Client: What chemical problem does this site on a bacterial RNA-binding S4 domain-containing protein pose?

Consultant: It mixes hydrophobic side chains with charged ones and exposed loop backbone. A binder must cover the greasy parts without leaving buried polar groups unpaired.

Client: The target is: MKIDGEFIKLDSFLKAVNAVSSGGEAKIAIQDGFVIVNGETETRRGRKLRPGDTVEVRGGKRYGVE

The starting nanobody, numbered sequentially along its chain, is: QLQLQESGPGLVKPSETLSLTCTVSGGSSSISYILRSWIRQPPGKGLEWIGHIDNSESTDYNPSLENRVTISVDTSKNQFSLKLSSVTAADTAVYYCARRDQYEGSDPLSFYRGQGTLVTVSS

Here is the predicted structure of the unmutated complex.
Amino acid sequence: MKIDGEFIKLDSFLKAVNAVSSGGEAKIAIQDGFVIVNGETETRRGRKLRPGDTVEVRGGKRYGVE
Amino acid sequence: QLQLQESGPGLVKPSETLSLTCTVSGGSSSISYILRSWIRQPPGKGLEWIGHIDNSESTDYNPSLENRVTISVDTSKNQFSLKLSSVTAADTAVYYCARRDQYEGSDPLSFYRGQGTLVTVSS
Repeated sequence: MKIDGEFIKLDSFLKAVNAVSSGGEAKIAIQDGFVIVNGETETRRGRKLRPGDTVEVRGGKRYGVE
Repeated sequence: QLQLQESGPGLVKPSETLSLTCTVSGGSSSISYILRSWIRQPPGKGLEWIGHIDNSESTDYNPSLENRVTISVDTSKNQFSLKLSSVTAADTAVYYCARRDQYEGSDPLSFYRGQGTLVTVSS
């Protein structure tokens, strides 16, 4: 997914790629350990993602930040 | 609709094993993928992911805990469990179970978290 700024927050990214339907679901998904950033579980919903980062929902899709 | 409830002893002695069960109700058997997770929140601190188990019983654990953690599933009772061995006071926390479901062709995914249960490690 291409981004318009220097970064996008992880919770916003999950909404933008339609992995979740709301900010509340993004928060649950991230805080409960279902999201991987650059091969490591990320529990901070405000994690800044930059071009070159990868995001994976466990058992789901993998996304690149561009 | 789908509900999760944690159960187990609220008090555990140091060096013993913390054991919790998550009972799932209201779910559907037509789900193609189920991922079950345990999380905890120590008093005054952030949430910490403990690990998860999928419907193939494949597990993944937080590296900081992996040598002390076992997560298992009992599908006959619609339950999954956490065992954390050799506990210390640092393991005192509110423990939550959580679940992610995927139906074929569904997008976005469904996420659920239980209400949480306090487990205190004290002598």

Consultant: All structures and outcomes here are computed predictions, not measurements. Initially, the binder's F111 lies against target V20, I28, A29 and F34, while its D60 and R113 form salt bridges with target R58 and D32, respectively.

Client: Is Y33W, in the binder's CDR1, enhancing, neutral or detrimental?

Consultant: Neutral, by prediction, so the start remains the incumbent. Tyrosine rests against target G59; the larger tryptophan also reaches R58, without evident benefit.

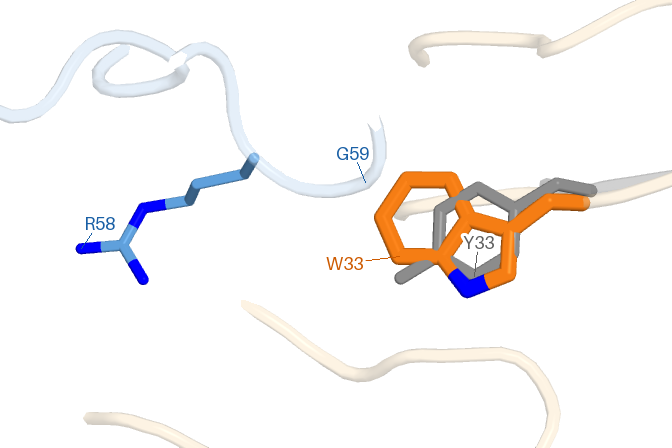
Y33W beside target R58 and G59, with the old side chain gray, the new one orange and target residues blue. Each close-up shows one of several predicted models, with close polar atoms joined by dashes; the description keeps to bonds found in a majority of the models.

Client: How does L109Y, in CDR3, fare against the incumbent?

Consultant: It is predicted to fare better and becomes the incumbent. Tyrosine keeps leucine's backbone hydrogen bond to target A19 and its contact with V57. It adds packing against target A19 and G60 and a hydrogen bond to the K61 backbone. A ring tipped with a hydroxyl plausibly suits this partly greasy, partly polar spot.

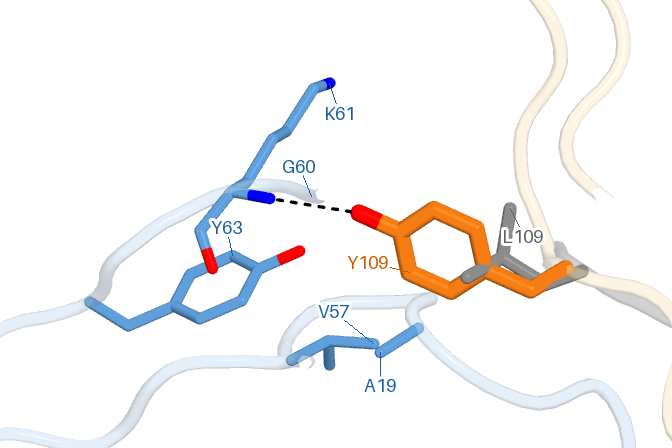
L109Y with target A19, V57, G60 and K61.

Client: What are A98F, R100M and S110T, all in CDR3, likely to do to binding?

Consultant: They are expected to enhance it, and all carry forward. Binder F98 touches target D32 and F34, as alanine does. M100 keeps target V57 but gives up arginine's F34 contact and hydrogen bond to the R58 backbone. T110 newly grazes target E25. An uncharged chain may suit the hydrophobic V57, but no substitution can be credited alone.

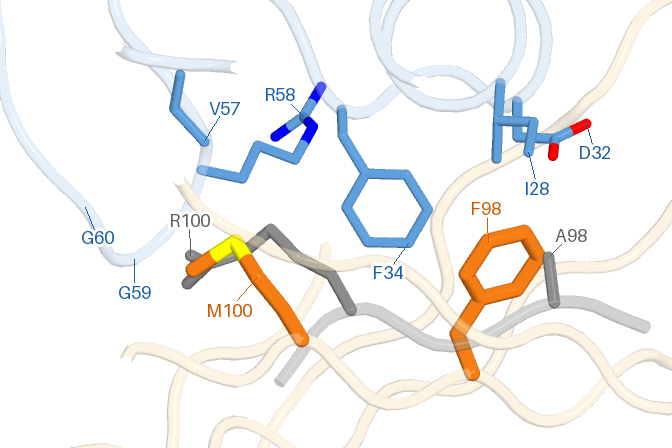
R100M and A98F with target D32, F34, V57 and R58.

Client: How do H52Q in CDR2, with Q102E and F111W in CDR3, change binding?

Consultant: They sharply erode predicted binding. Q52 still touches target R58, E102 gains a salt bridge to target K61, and W111 reaches target V57. However, position 111 loses its backbone hydrogen bond to target E25, and binder M100 loses V57. The larger ring may crowd its neighbours.

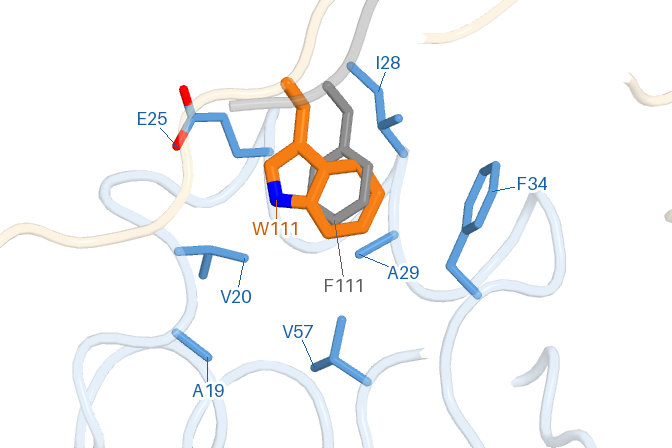
F111W with target E25, I28, A29, F34 and V57.

Client: What's the verdict on Y33D?

Consultant: Unfavourable, with much weaker predicted binding. Tyrosine touches target G59 and hydrogen-bonds to its backbone, whereas aspartate holds no lasting contact. Since it also brings a negative charge, the lost contacts need not be the cause.

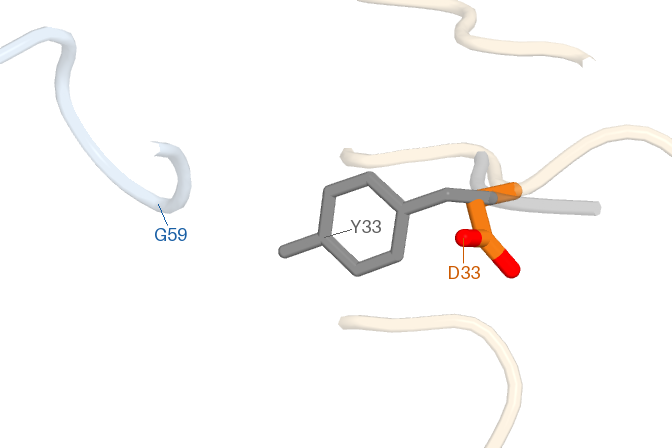
Y33D with target G59.

Client: Do Y33R and L35V in CDR1, plus Y109D, compromise binding?

Consultant: Yes, severely, in the prediction. R33 keeps the hydrogen bond to target G59, and V35 still touches that residue. D109 only skims the surface, losing tyrosine's bonds to target A19 and K61 and its V57 contact. A short carboxylate probably replaces that ring poorly, though it is not isolated here.

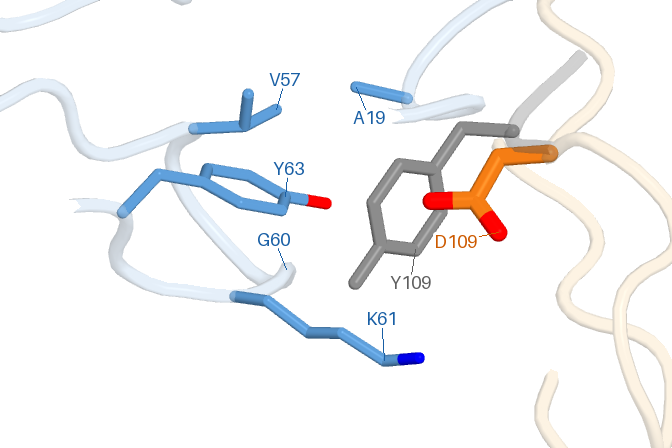
Y109D with target A19, V57 and K61.

Client: How would you classify F98A, E104P and P108S in CDR3?

Consultant: Strongly detrimental to modelled affinity. A98 keeps target F34 but loses D32, and position 104 has no stable contact either way. Proline at 108 covers target N18, V20 and S21, while serine retains only V20. Backbone hydrogen bonds from binder G105 and S106 also disappear, so the loop may sit differently.

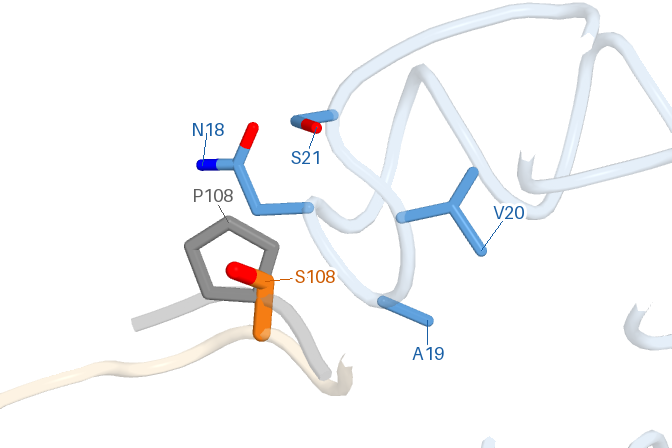
P108S with target N18, V20 and S21.

Client: How does the mutant with S37Y in CDR1, G105A and F111W fare?

Consultant: Far worse, by prediction. Y37 adds packing and a hydrogen bond at target R58, and W111 bonds to the target's A19 backbone. Yet positions 105 and 111 lose their backbone bonds to target K61 and E25, and binder M100 again loses V57. The added bulk may disturb the existing fit.

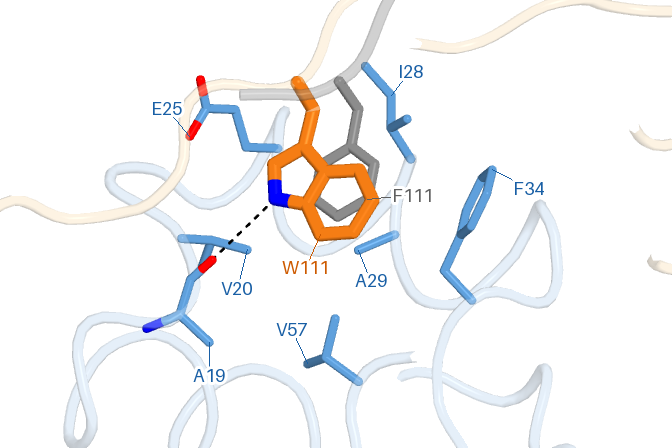
F111W with target A19, E25, F34 and V57.

Client: What are F98A, P108G and Y109L likely to do?

Consultant: Greatly diminish binding, the model suggests. A98 loses target F34, G108 lets go of proline's contacts, and L109 keeps target V57 but neither hydrogen bond. The binder also shifts position. Flexible glycine and the missing hydroxyl may together loosen the loop.

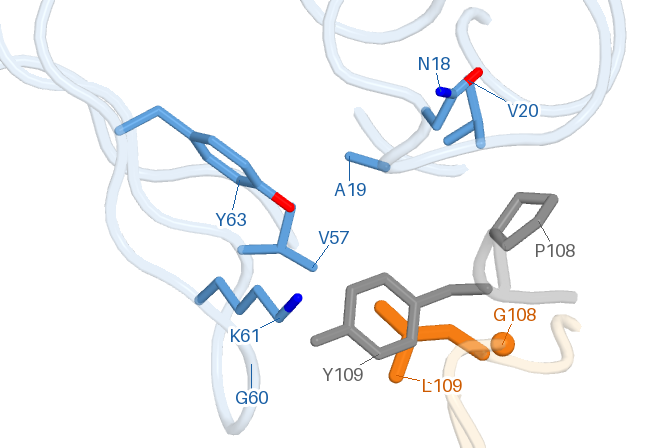
Y109L and P108G with target A19, V20, V57 and K61.

Client: How do S32G in CDR1, F98A and D107E in CDR3 change binding?

Consultant: They erode computed binding badly. Position 32 stays clear of the target, and A98 retains target D32 and F34. Where aspartate grazes target N18, E107 gains a salt bridge with K61 and a hydrogen bond with Y63. Binder Y33 and G105 lose hydrogen bonds, but the contacts don't clearly explain so large a drop.

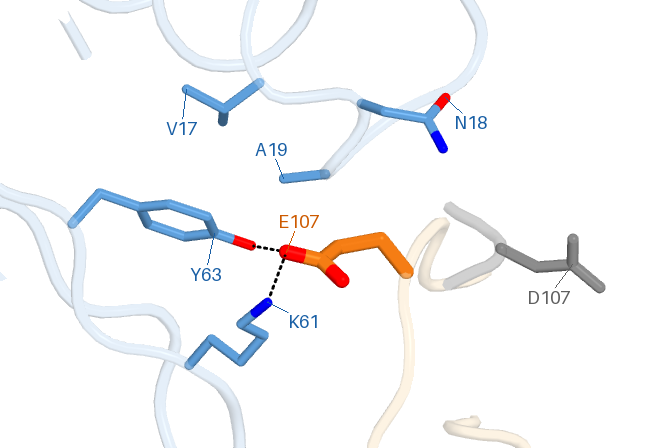
D107E with target N18, K61 and Y63.

Client: And the verdict on Y33S?

Consultant: Neutral: predicted binding is about unchanged, and the incumbent stays. Serine loses the target G59 contacts just as aspartate does. They therefore seem dispensable, which points to charge as aspartate's problem.

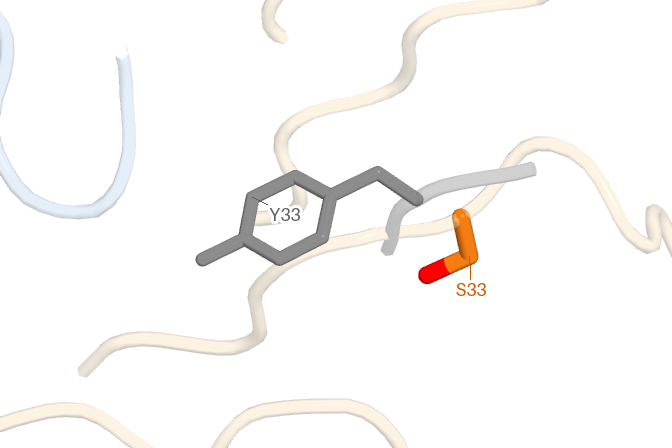
Y33S, with the old binder laid onto the new pose and no target residue close enough to draw.

Client: Do F98A, Y103L and P108A, in CDR3, compromise binding?

Consultant: No, this mutant is a predicted improvement and becomes the incumbent. A98 keeps target F34, A108 keeps only target V20, and neither residue at 103 holds a contact. Binder M100 gains target F34, and D107 forms a salt bridge with target K61. The G105 and S106 bonds vanish, as in the P108S mutant, so their loss alone cannot explain that result. Alanine may suit the hydrophobic V20 better than serine, although the accompanying substitutions differ.

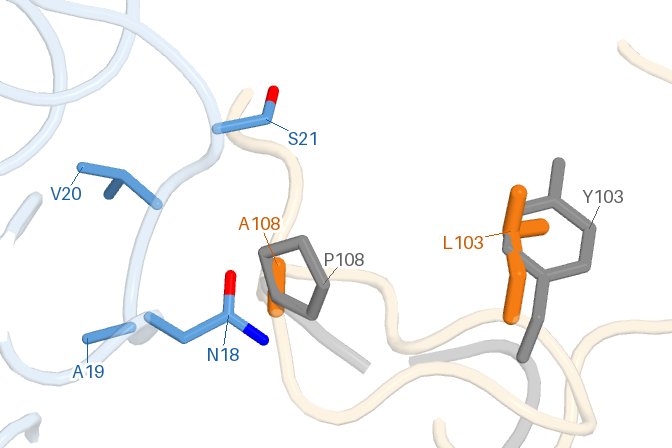
P108A and Y103L with target N18, V20 and S21.

Client: Are R99Q, D107E and Y109N, in CDR3, enhancing, neutral or detrimental?

Consultant: Highly detrimental, by prediction. Position 99 still only brushes target F34, and E107 keeps the salt bridge. N109 loses both of tyrosine's hydrogen bonds and scarcely reaches target V57, and the binder moves. Asparagine is probably too short for tyrosine's job.

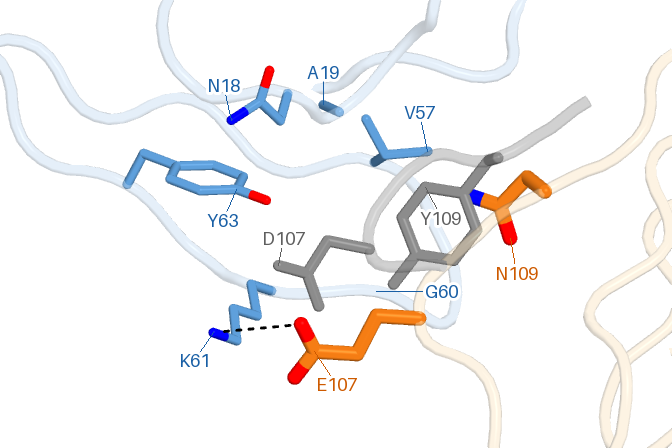
Y109N and D107E with target A19, V57 and K61.

Client: How does D107Q fare?

Consultant: About equally in the model, so it is not kept. A hydrogen bond to target K61 replaces the salt bridge, suggesting that the charge is optional.

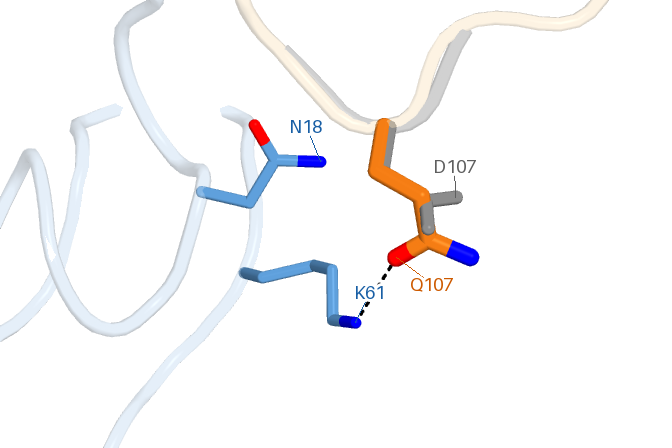
D107Q with target N18 and K61.

Client: What is D107Q likely to do alongside S28P and S32V in CDR1?

Consultant: Likely nothing to predicted binding; the incumbent stands. Neither CDR1 position engages the target before or after. Q107 now merely grazes target N18, A19 and K61, so even its hydrogen bond appears unnecessary.

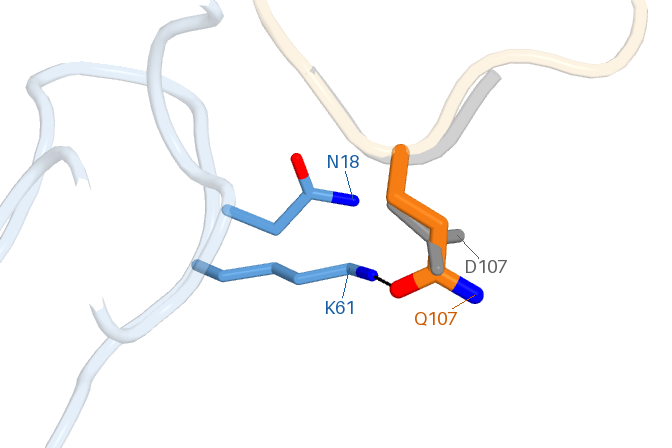
D107Q in this mutant, with target N18 and K61.

Client: How do S37W, Y109N and T110Y change binding?

Consultant: They are expected to erode it severely. In the incumbent, S37 and T110 lightly touch target F34 and E25, while Y109 links target A19, V57 and K61. The mutant cannot be placed reliably, so its contacts are unknown. Adding two bulky rings while removing that link could spoil the fit.

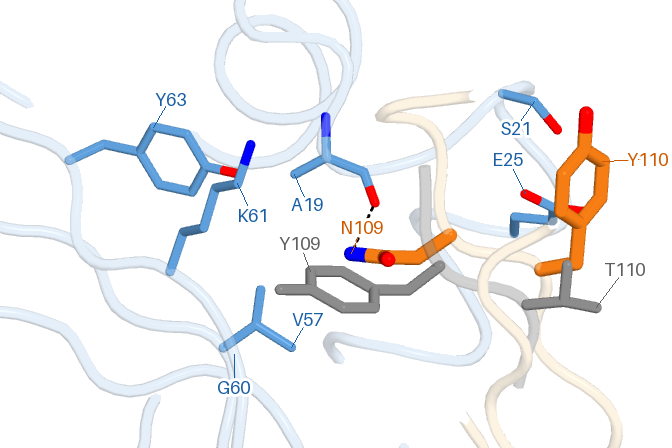
Y109N and T110Y with target A19, E25, V57 and K61.

Client: What's the verdict on S32T, M100R and A108S?

Consultant: Unfavourable, with far weaker modelled binding. T32 remains out of contact. R100 trades target V57 for a hydrogen bond to the R58 backbone, and S108 touches target A19 instead of V20. Binder F111 also loses its bond to target E25. Polar side chains may serve these two valines poorly, but the effects cannot be separated.

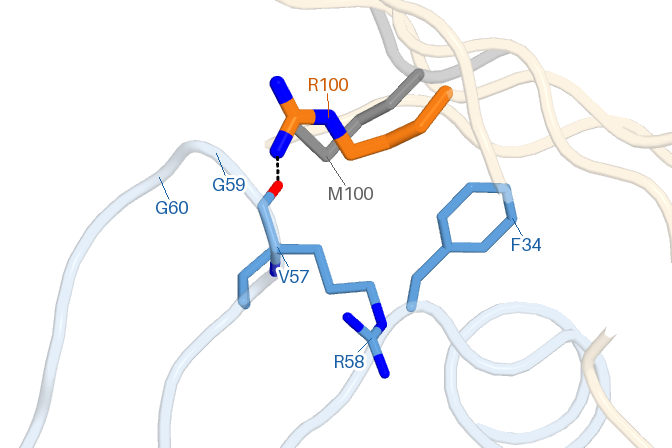
M100R with target F34, V57 and R58.

Client: Which design comes out best overall?

Consultant: The one carrying R100M, Y103L, P108A, L109Y and S110T, with position 98 back at alanine. It is predicted to bind far better than the start, through a confidently modelled interface.

Its sequence is: QLQLQESGPGLVKPSETLSLTCTVSGGSSSISYILRSWIRQPPGKGLEWIGHIDNSESTDYNPSLENRVTISVDTSKNQFSLKLSSVTAADTAVYYCARMDQLEGSDAYTFYRGQGTLVTVSS

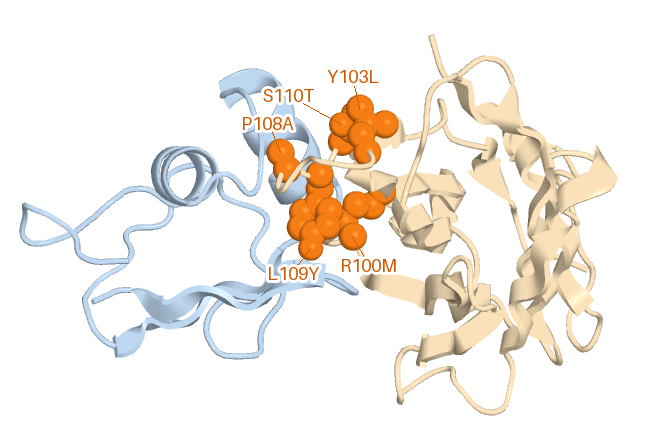
The final complex, with the target pale blue, the binder pale orange and side chains that differ from the start as orange spheres.

Client: So what does this target want from a binder?

Consultant: The predictions favour a CDR3 that covers hydrophobic surface while pairing with backbone. The clearest case is tyrosine at 109, spanning target A19, V57 and K61. On evidence from combined substitutions, they also favour phenylalanine at 111 and methionine at 100 over target F34 and V57, and alanine at 108 against target V20. Around these, binder W49 and H52 meet target R58, while I39, L47 and R113 surround target D32.

Binder position 107 tolerates glutamine, and 33 accepts tryptophan or serine, but the predictions disfavour aspartate at 33. Less certainly, they disfavour short polar residues at 109, serine or glycine at 108, tryptophan at 111 and large aromatics at 37. An extra salt bridge does not by itself ensure better predicted binding.